The target is an ABM domain-containing protein from Alphaproteobacteria. The site is a surface formed by two helical stretches and a neighbouring strand, and the design addressing it is a helical minibinder of 74 residues. Nothing here has been assayed: the structures and all effects on binding are a model's predictions.

Target sequence: MSNETIHIHLKVGVPPENAADFEGLMKELVARTKQEPGTLVYEWYRSENGRFWHILERYADAENGDLHVKGFAENYAARFLGLIDSSEAIVSDNATPFIKGVLEGIAPIYVTEQGGFNRF

Starting binder: MSFEMRILLEILRILRLVANPKNYEETMRAVDETEAKVRRRFAEIGESPGGAEERKRVFKEIVREIEEIFARNK

Here is the predicted structure of the unmutated complex.
């Protein structure tokens, strides 16, 4: 029931003038992240009016979470943060010290798994 | 502190966290200089609504500068 997977849910606001750039960034990130076999879920959703995006991420374990987050921090974080005007995050409390360090500035809500399952 | 300033300081904090050991001293110098620039420029503009356009302009300028720090292979 309990597992080592790390969960991140980001909600970000994207001003209309940045929408095309953010979509391009999303496509680039999805393509790169698809090459990471330890990234189990990487799904980008946008609100009906396009103003908010929800990004759902699940990493198989600490090592794979760190691998993705380090690559993101090094190559994409400045572009990503430069295109948004708000952020909220919910993160499983088994996120590593490194992941918590990278996310510190957006003040995530940390949550503990209480039950459930997935079929993958 | 304005949203723009907070985000720029956050990007710089992330850069310190992932700085390549090979270029560490050079990267930290660039980060320190950029942080000082952020604090100076945003103090000059202030947080009033009248400064909103200038804050956006300075924000875009400095994001590009930080991207260049990330990109250097030295």

Each mutant adds one substitution to the current lead, initially the starting binder, and is compared with it.

## Mutant 1: I14->F

The predicted effect of I14->F on target engagement is a large reduction. I14, on binder helix 1, rests against target A73 and A77. With phenylalanine the binder cannot be placed reliably, so there are no new contacts to read. The ring may be too bulky for such a close approach, and I14 stays.

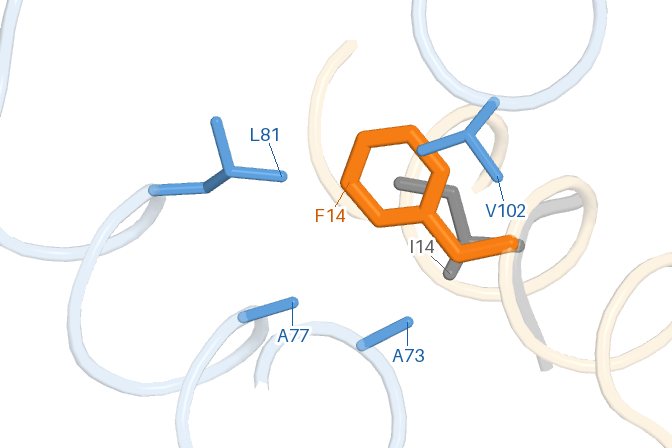
I14->F, with the old side chain in gray, the new one in orange and target A73, A77, L81 and V102 in blue. Each close-up shows one of several predicted models, with close polar atoms joined by dashes; the text goes by what most predictions agree on, which may be fewer bonds.

## Mutant 2: I11->Y

The modelled outcome of I11->Y is a heavy loss of engagement. I11, a turn earlier on helix 1, meets target A78 and L81, while the tyrosine version gives no trustworthy complex. A large ring with a hydroxyl probably suits this aliphatic patch poorly, and it is dropped.

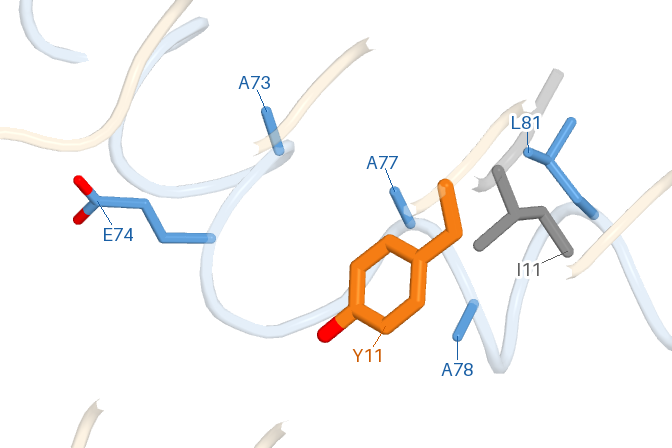
I11->Y beside target A73, E74, A77, A78 and L81.

## Mutant 3: I11->V

In the I11->V variant, predicted recognition of the target is poorer than in the current lead. Valine still reaches target A78 and L81, but binder I14 loses target A77 and binder F70 loses target A78. With both a larger and a smaller residue faring worse, isoleucine seems well sized for the space and is kept.

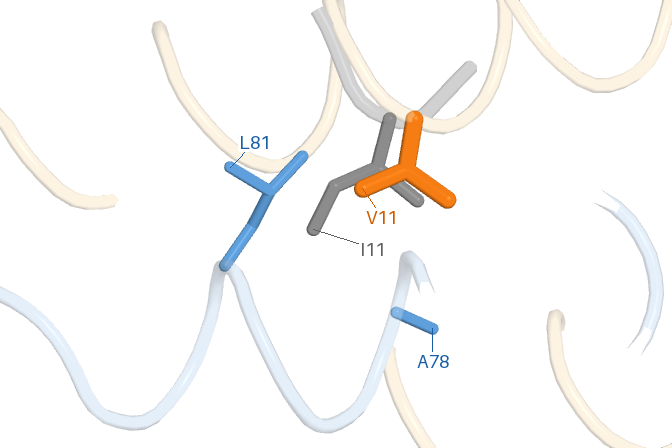
I11->V with target A78 and L81.

## Mutant 4: I7->L

I7->L sharply reduces computed engagement. Either isomer at this helix 1 position touches target L81, although binder I14 slips off target A77 in the mutant. The contacts do not explain so large a drop. The branch point of the side chain may matter, and I7 remains.

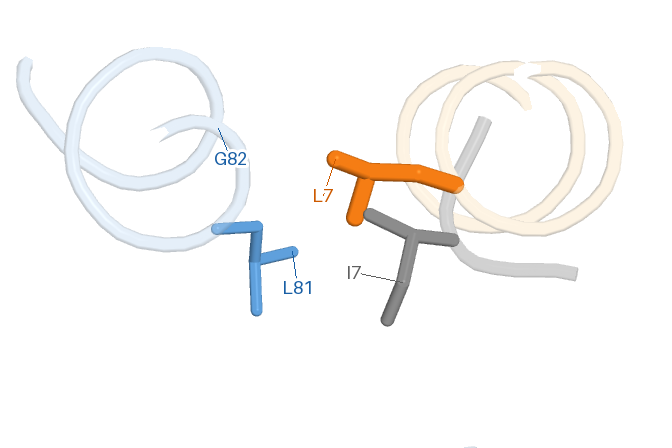
I7->L near target L81 and G82.

## Mutant 5: F3->E

For F3->E, the predicted outcome is a loss. F3, at the start of helix 1, lies against target I84 and D85. Glutamate finds no lasting partner, and binder I14 loses target A77. The substitution probably gives up useful nonpolar surface while bringing a like charge near target D85, so F3 is retained.

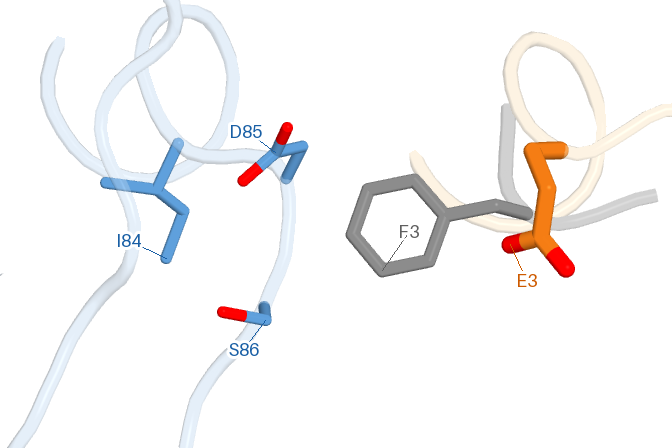
F3->E with target I84, D85 and S86.

## Mutant 6: E10->K

With E10->K, modelled recognition is weaker than in the current lead. E10, on helix 1, leans on target G105 and hydrogen bonds to its backbone. Lysine instead bonds to the backbone of target V102 and touches L103.

Binder R13 loses its own bond to target V102 and settles against target E104. Binder V63 gains target G82, and binder I14 loses target A77. Lysine may be competing with the neighbouring arginine for the same backbone, and it is not carried forward.

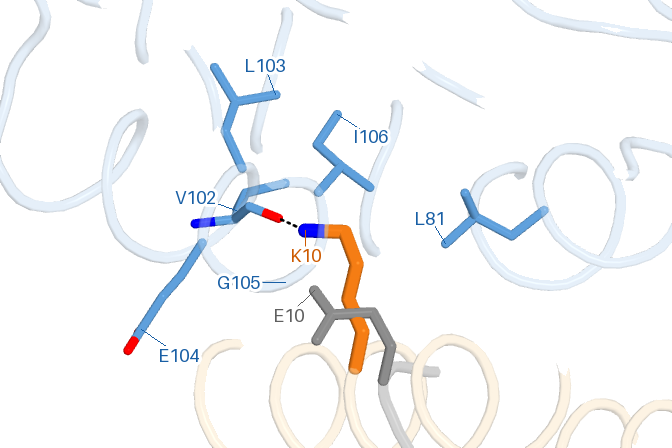
E10->K alongside target L81 and V102 through I106.

## Mutant 7: V18->K

The computed effect of V18->K on engagement is a steep decline. V18, late in helix 1, nestles among target A73, E74 and F98. The lysine mutant has no dependable placement, plausibly because a long, charged side chain is costly to bury there. The current lead stands.

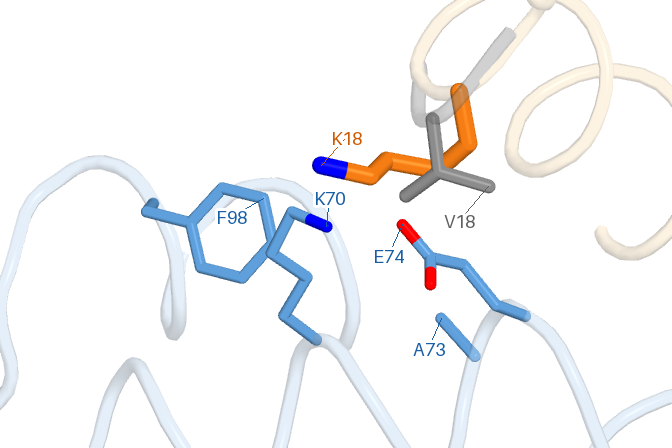
V18->K among target K70, A73, E74 and F98.

## Mutant 8: V18->N

The expected outcome of V18->N is a large loss of engagement. Valine's fit against target A73, E74 and F98 again gives way to an uncertain complex. Asparagine is much nearer valine in size, which suggests that polarity is part of the problem. It is discarded.

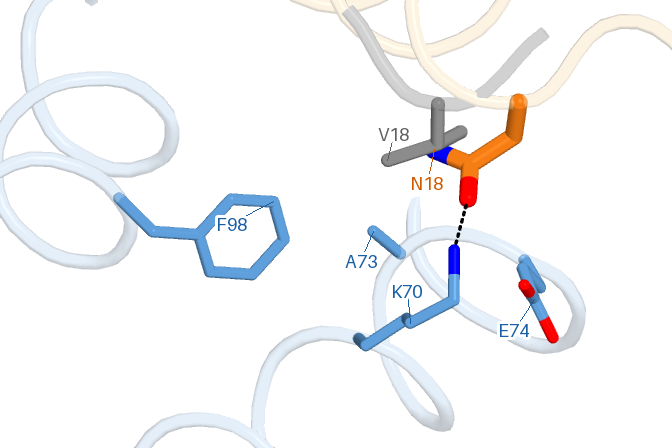
V18->N facing target K70, A73, E74 and F98.

## Mutant 9: V18->M

In the V18->M variant, predicted recognition is poorer. Methionine keeps valine's partners and adds target K70, while binder V63 gains target G82. However, binder I14 and L17 lose target A77 and G101, respectively. A nonpolar replacement does less harm than the polar ones, but its length seems to disturb the neighbours, so V18 stays.

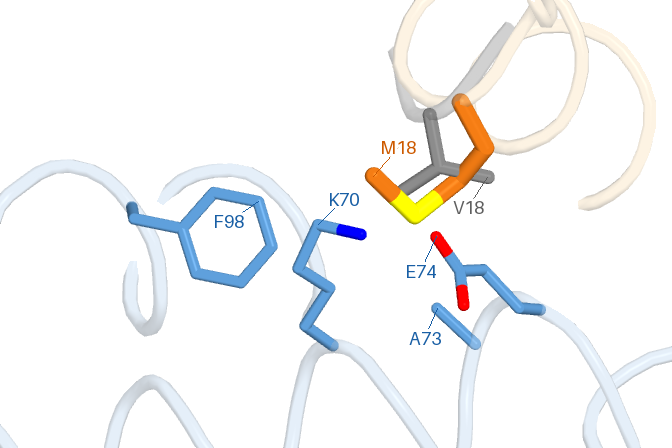
V18->M with target K70, A73, E74 and F98.

## Mutant 10: L17->Q

L17->Q reduces modelled engagement relative to the current lead. From helix 1, leucine spans target F98, G101 and V102, whereas glutamine keeps only G101. Losing the hydrophobic partners is the likely cost, and L17 is kept.

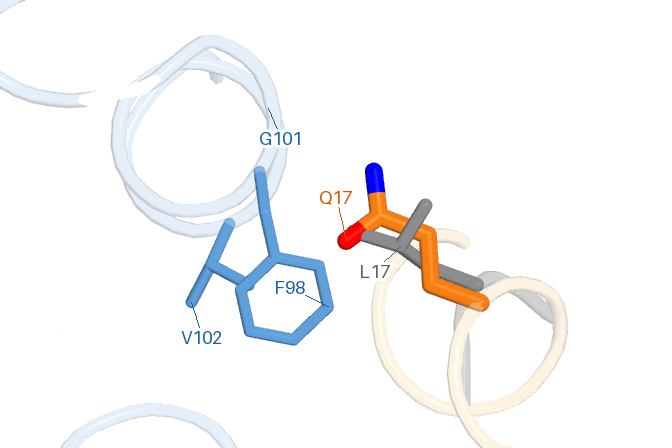
L17->Q against target F98, G101 and V102.

## Mutant 11: I14->T

The predicted outcome of I14->T is a severe loss. Threonine holds target A73 but not A77, and binder R13 picks up packing against target E104. Threonine is branched like isoleucine, but smaller and polar. Taken with the phenylalanine result, this suggests a need for a medium-sized hydrophobe, and I14 remains.

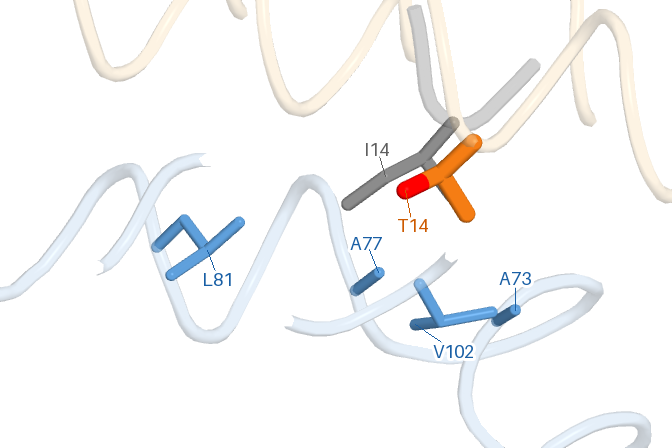
I14->T near target A73, A77, L81 and V102.

## Mutant 12: R13->K

In the R13->K variant, computed recognition improves over the current lead. Arginine, on helix 1, hydrogen bonds to the backbone of target G101 and V102 and forms a salt bridge with E104. Lysine only grazes target E104, but binder I14 now reaches target V102 and binder V63 reaches target G82.

Removing the broad guanidinium group may let the nonpolar surfaces seat better, outweighing the lost polar bonds. This mutant becomes the current lead.

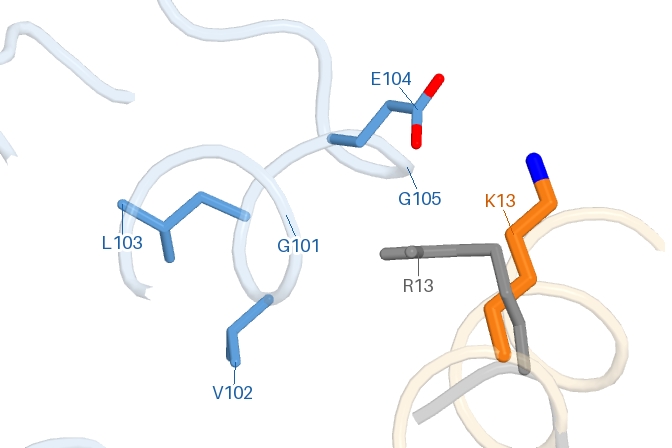
R13->K beside target G101 through G105.

## Mutant 13: V63->G

The predicted effect of V63->G on engagement is a large reduction. V63, on binder helix 3, covers target G82, while glycine makes no persistent contact. Glycine opposite glycine probably leaves a gap, and it may also destabilize the binder helix. V63 is retained.

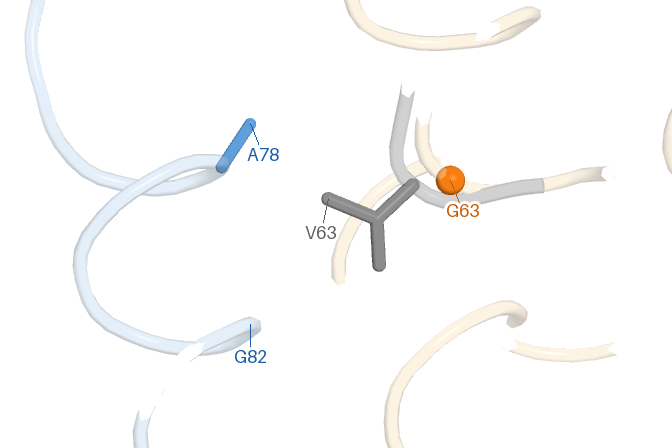
V63->G opposite target A78 and G82.

## Mutant 14: K74->G

The modelled outcome of K74->G is essentially no change. K74, the binder's final residue, lies in a loop, touching target N75 and hydrogen bonding to it. Glycine gives this up, so the interaction appears to contribute little, as is common at flexible termini. The current lead keeps K74.

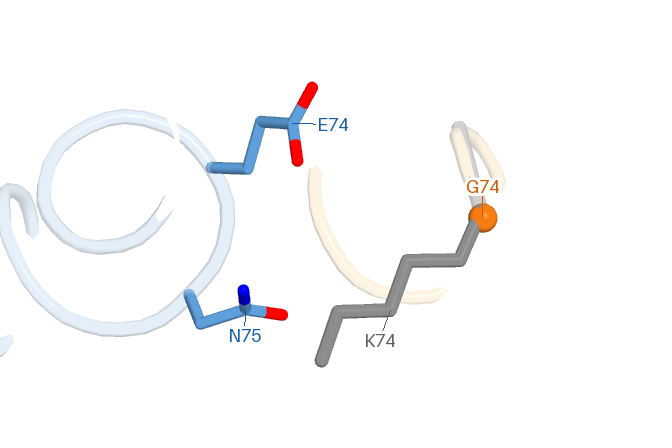
K74->G on the binder, with target E74 and N75.

## Mutant 15: I66->L

With I66->L, predicted recognition is better than in the current lead. Neither residue at this helix 3 position makes sustained contact with the target, so the contacts leave the gain unexplained. A change in the binder's internal packing is one possibility. L66 is carried forward with K13.

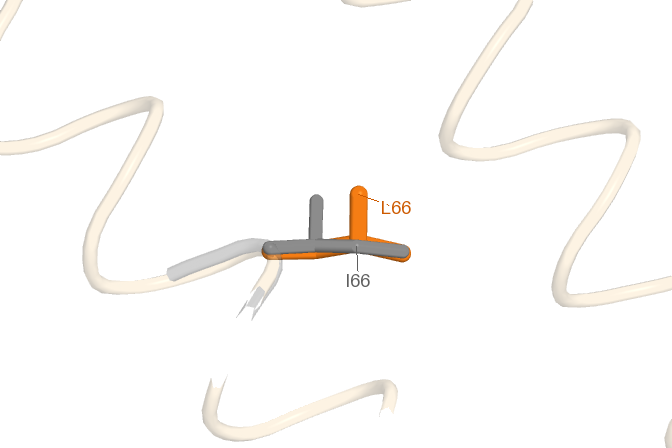
I66->L, with no target residue close enough to be drawn.

## Mutant 16: E10->G

E10->G improves computed target engagement. Glutamate's packing and backbone hydrogen bond at target G105 give way to a faint touch, and binder I14 loses target A77, so no new contact accounts for the gain. Since lysine fares worse than glutamate, a long, charged side chain may cost more than it returns this close to the target backbone. G10 joins the current lead.

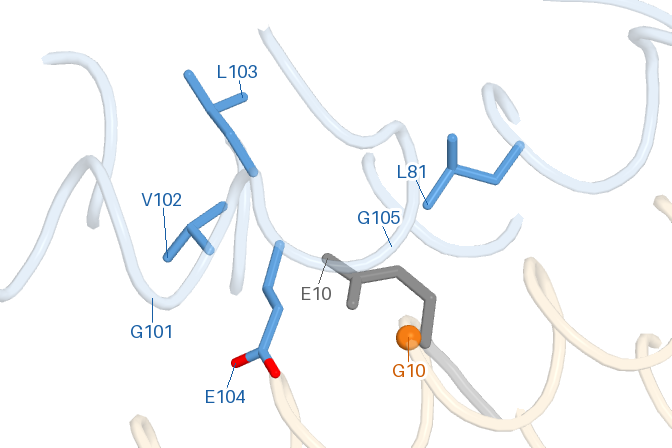
E10->G near target L81 and G101 through G105.

## Mutant 17: K74->R

For K74->R, the expected outcome is about the same engagement. Arginine still lies against target N75, but the hydrogen bond moves from that residue to the backbone of target E74. This fits a tolerant terminus, and lysine stays.

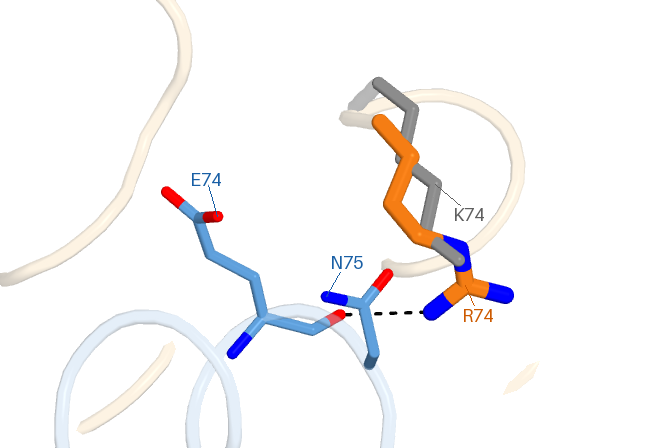
K74->R on the binder, beside target E74 and N75.

## Mutant 18: R6->S

In the R6->S variant, predicted recognition is comparable to that of the current lead. R6, early in helix 1, hydrogen bonds to the backbone of target G105, which serine hardly reaches. That bond seems dispensable, and the current lead is unchanged.

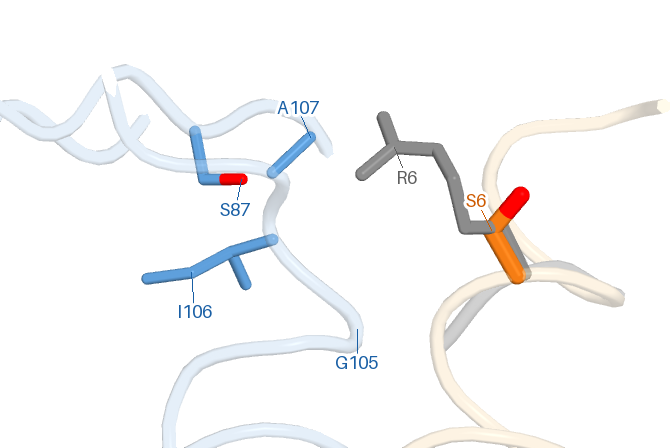
R6->S with target S87, G105, I106 and A107.

## What this target wants from a binder

The best design overall carries E10->G, R13->K and I66->L. Its interface is modelled with confidence, and it is predicted to engage the target far better than the starting binder.

Final binder: MSFEMRILLGILKILRLVANPKNYEETMRAVDETEAKVRRRFAEIGESPGGAEERKRVFKEIVRELEEIFARNK

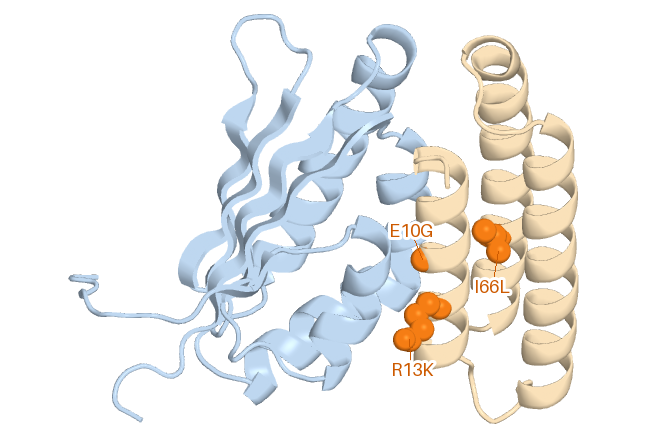
The final complex, with the target in pale blue, the binder in pale orange and the side chains that differ from the start as orange spheres.

The predictions favor a closely fitted hydrophobic stripe along binder helix 1. In the final complex, the ring of F3 lies on target I84, D85 and S86. I7 meets target L81, I11 meets target A78 and L81, and I14 meets target A73 and V102. Further along, L17 covers target G101 and V102, and the compact V18 fits against target E74 and F98. Shape appears to matter as well as hydrophobicity, since even conservative substitutions at binder positions 7 and 11 lose ground.

Helix 3 adds more nonpolar surface, with F59 and V63 over target G82 and F70 against target E74 and A78, though only V63 is tested by substitution. Leucine is favored over isoleucine at binder position 66, away from direct contact.

Polar contacts appear to count for less. The predictions prefer glycine at binder position 10 and lysine at 13, which forms a salt bridge with target E104 in the final complex, while positions 6 and 74 tolerate the substitutions tried. They argue against aromatic rings at binder positions 11 and 14, polar or charged residues at 3, 14, 17 and 18, a longer side chain at 18, lysine at 10 and glycine at 63.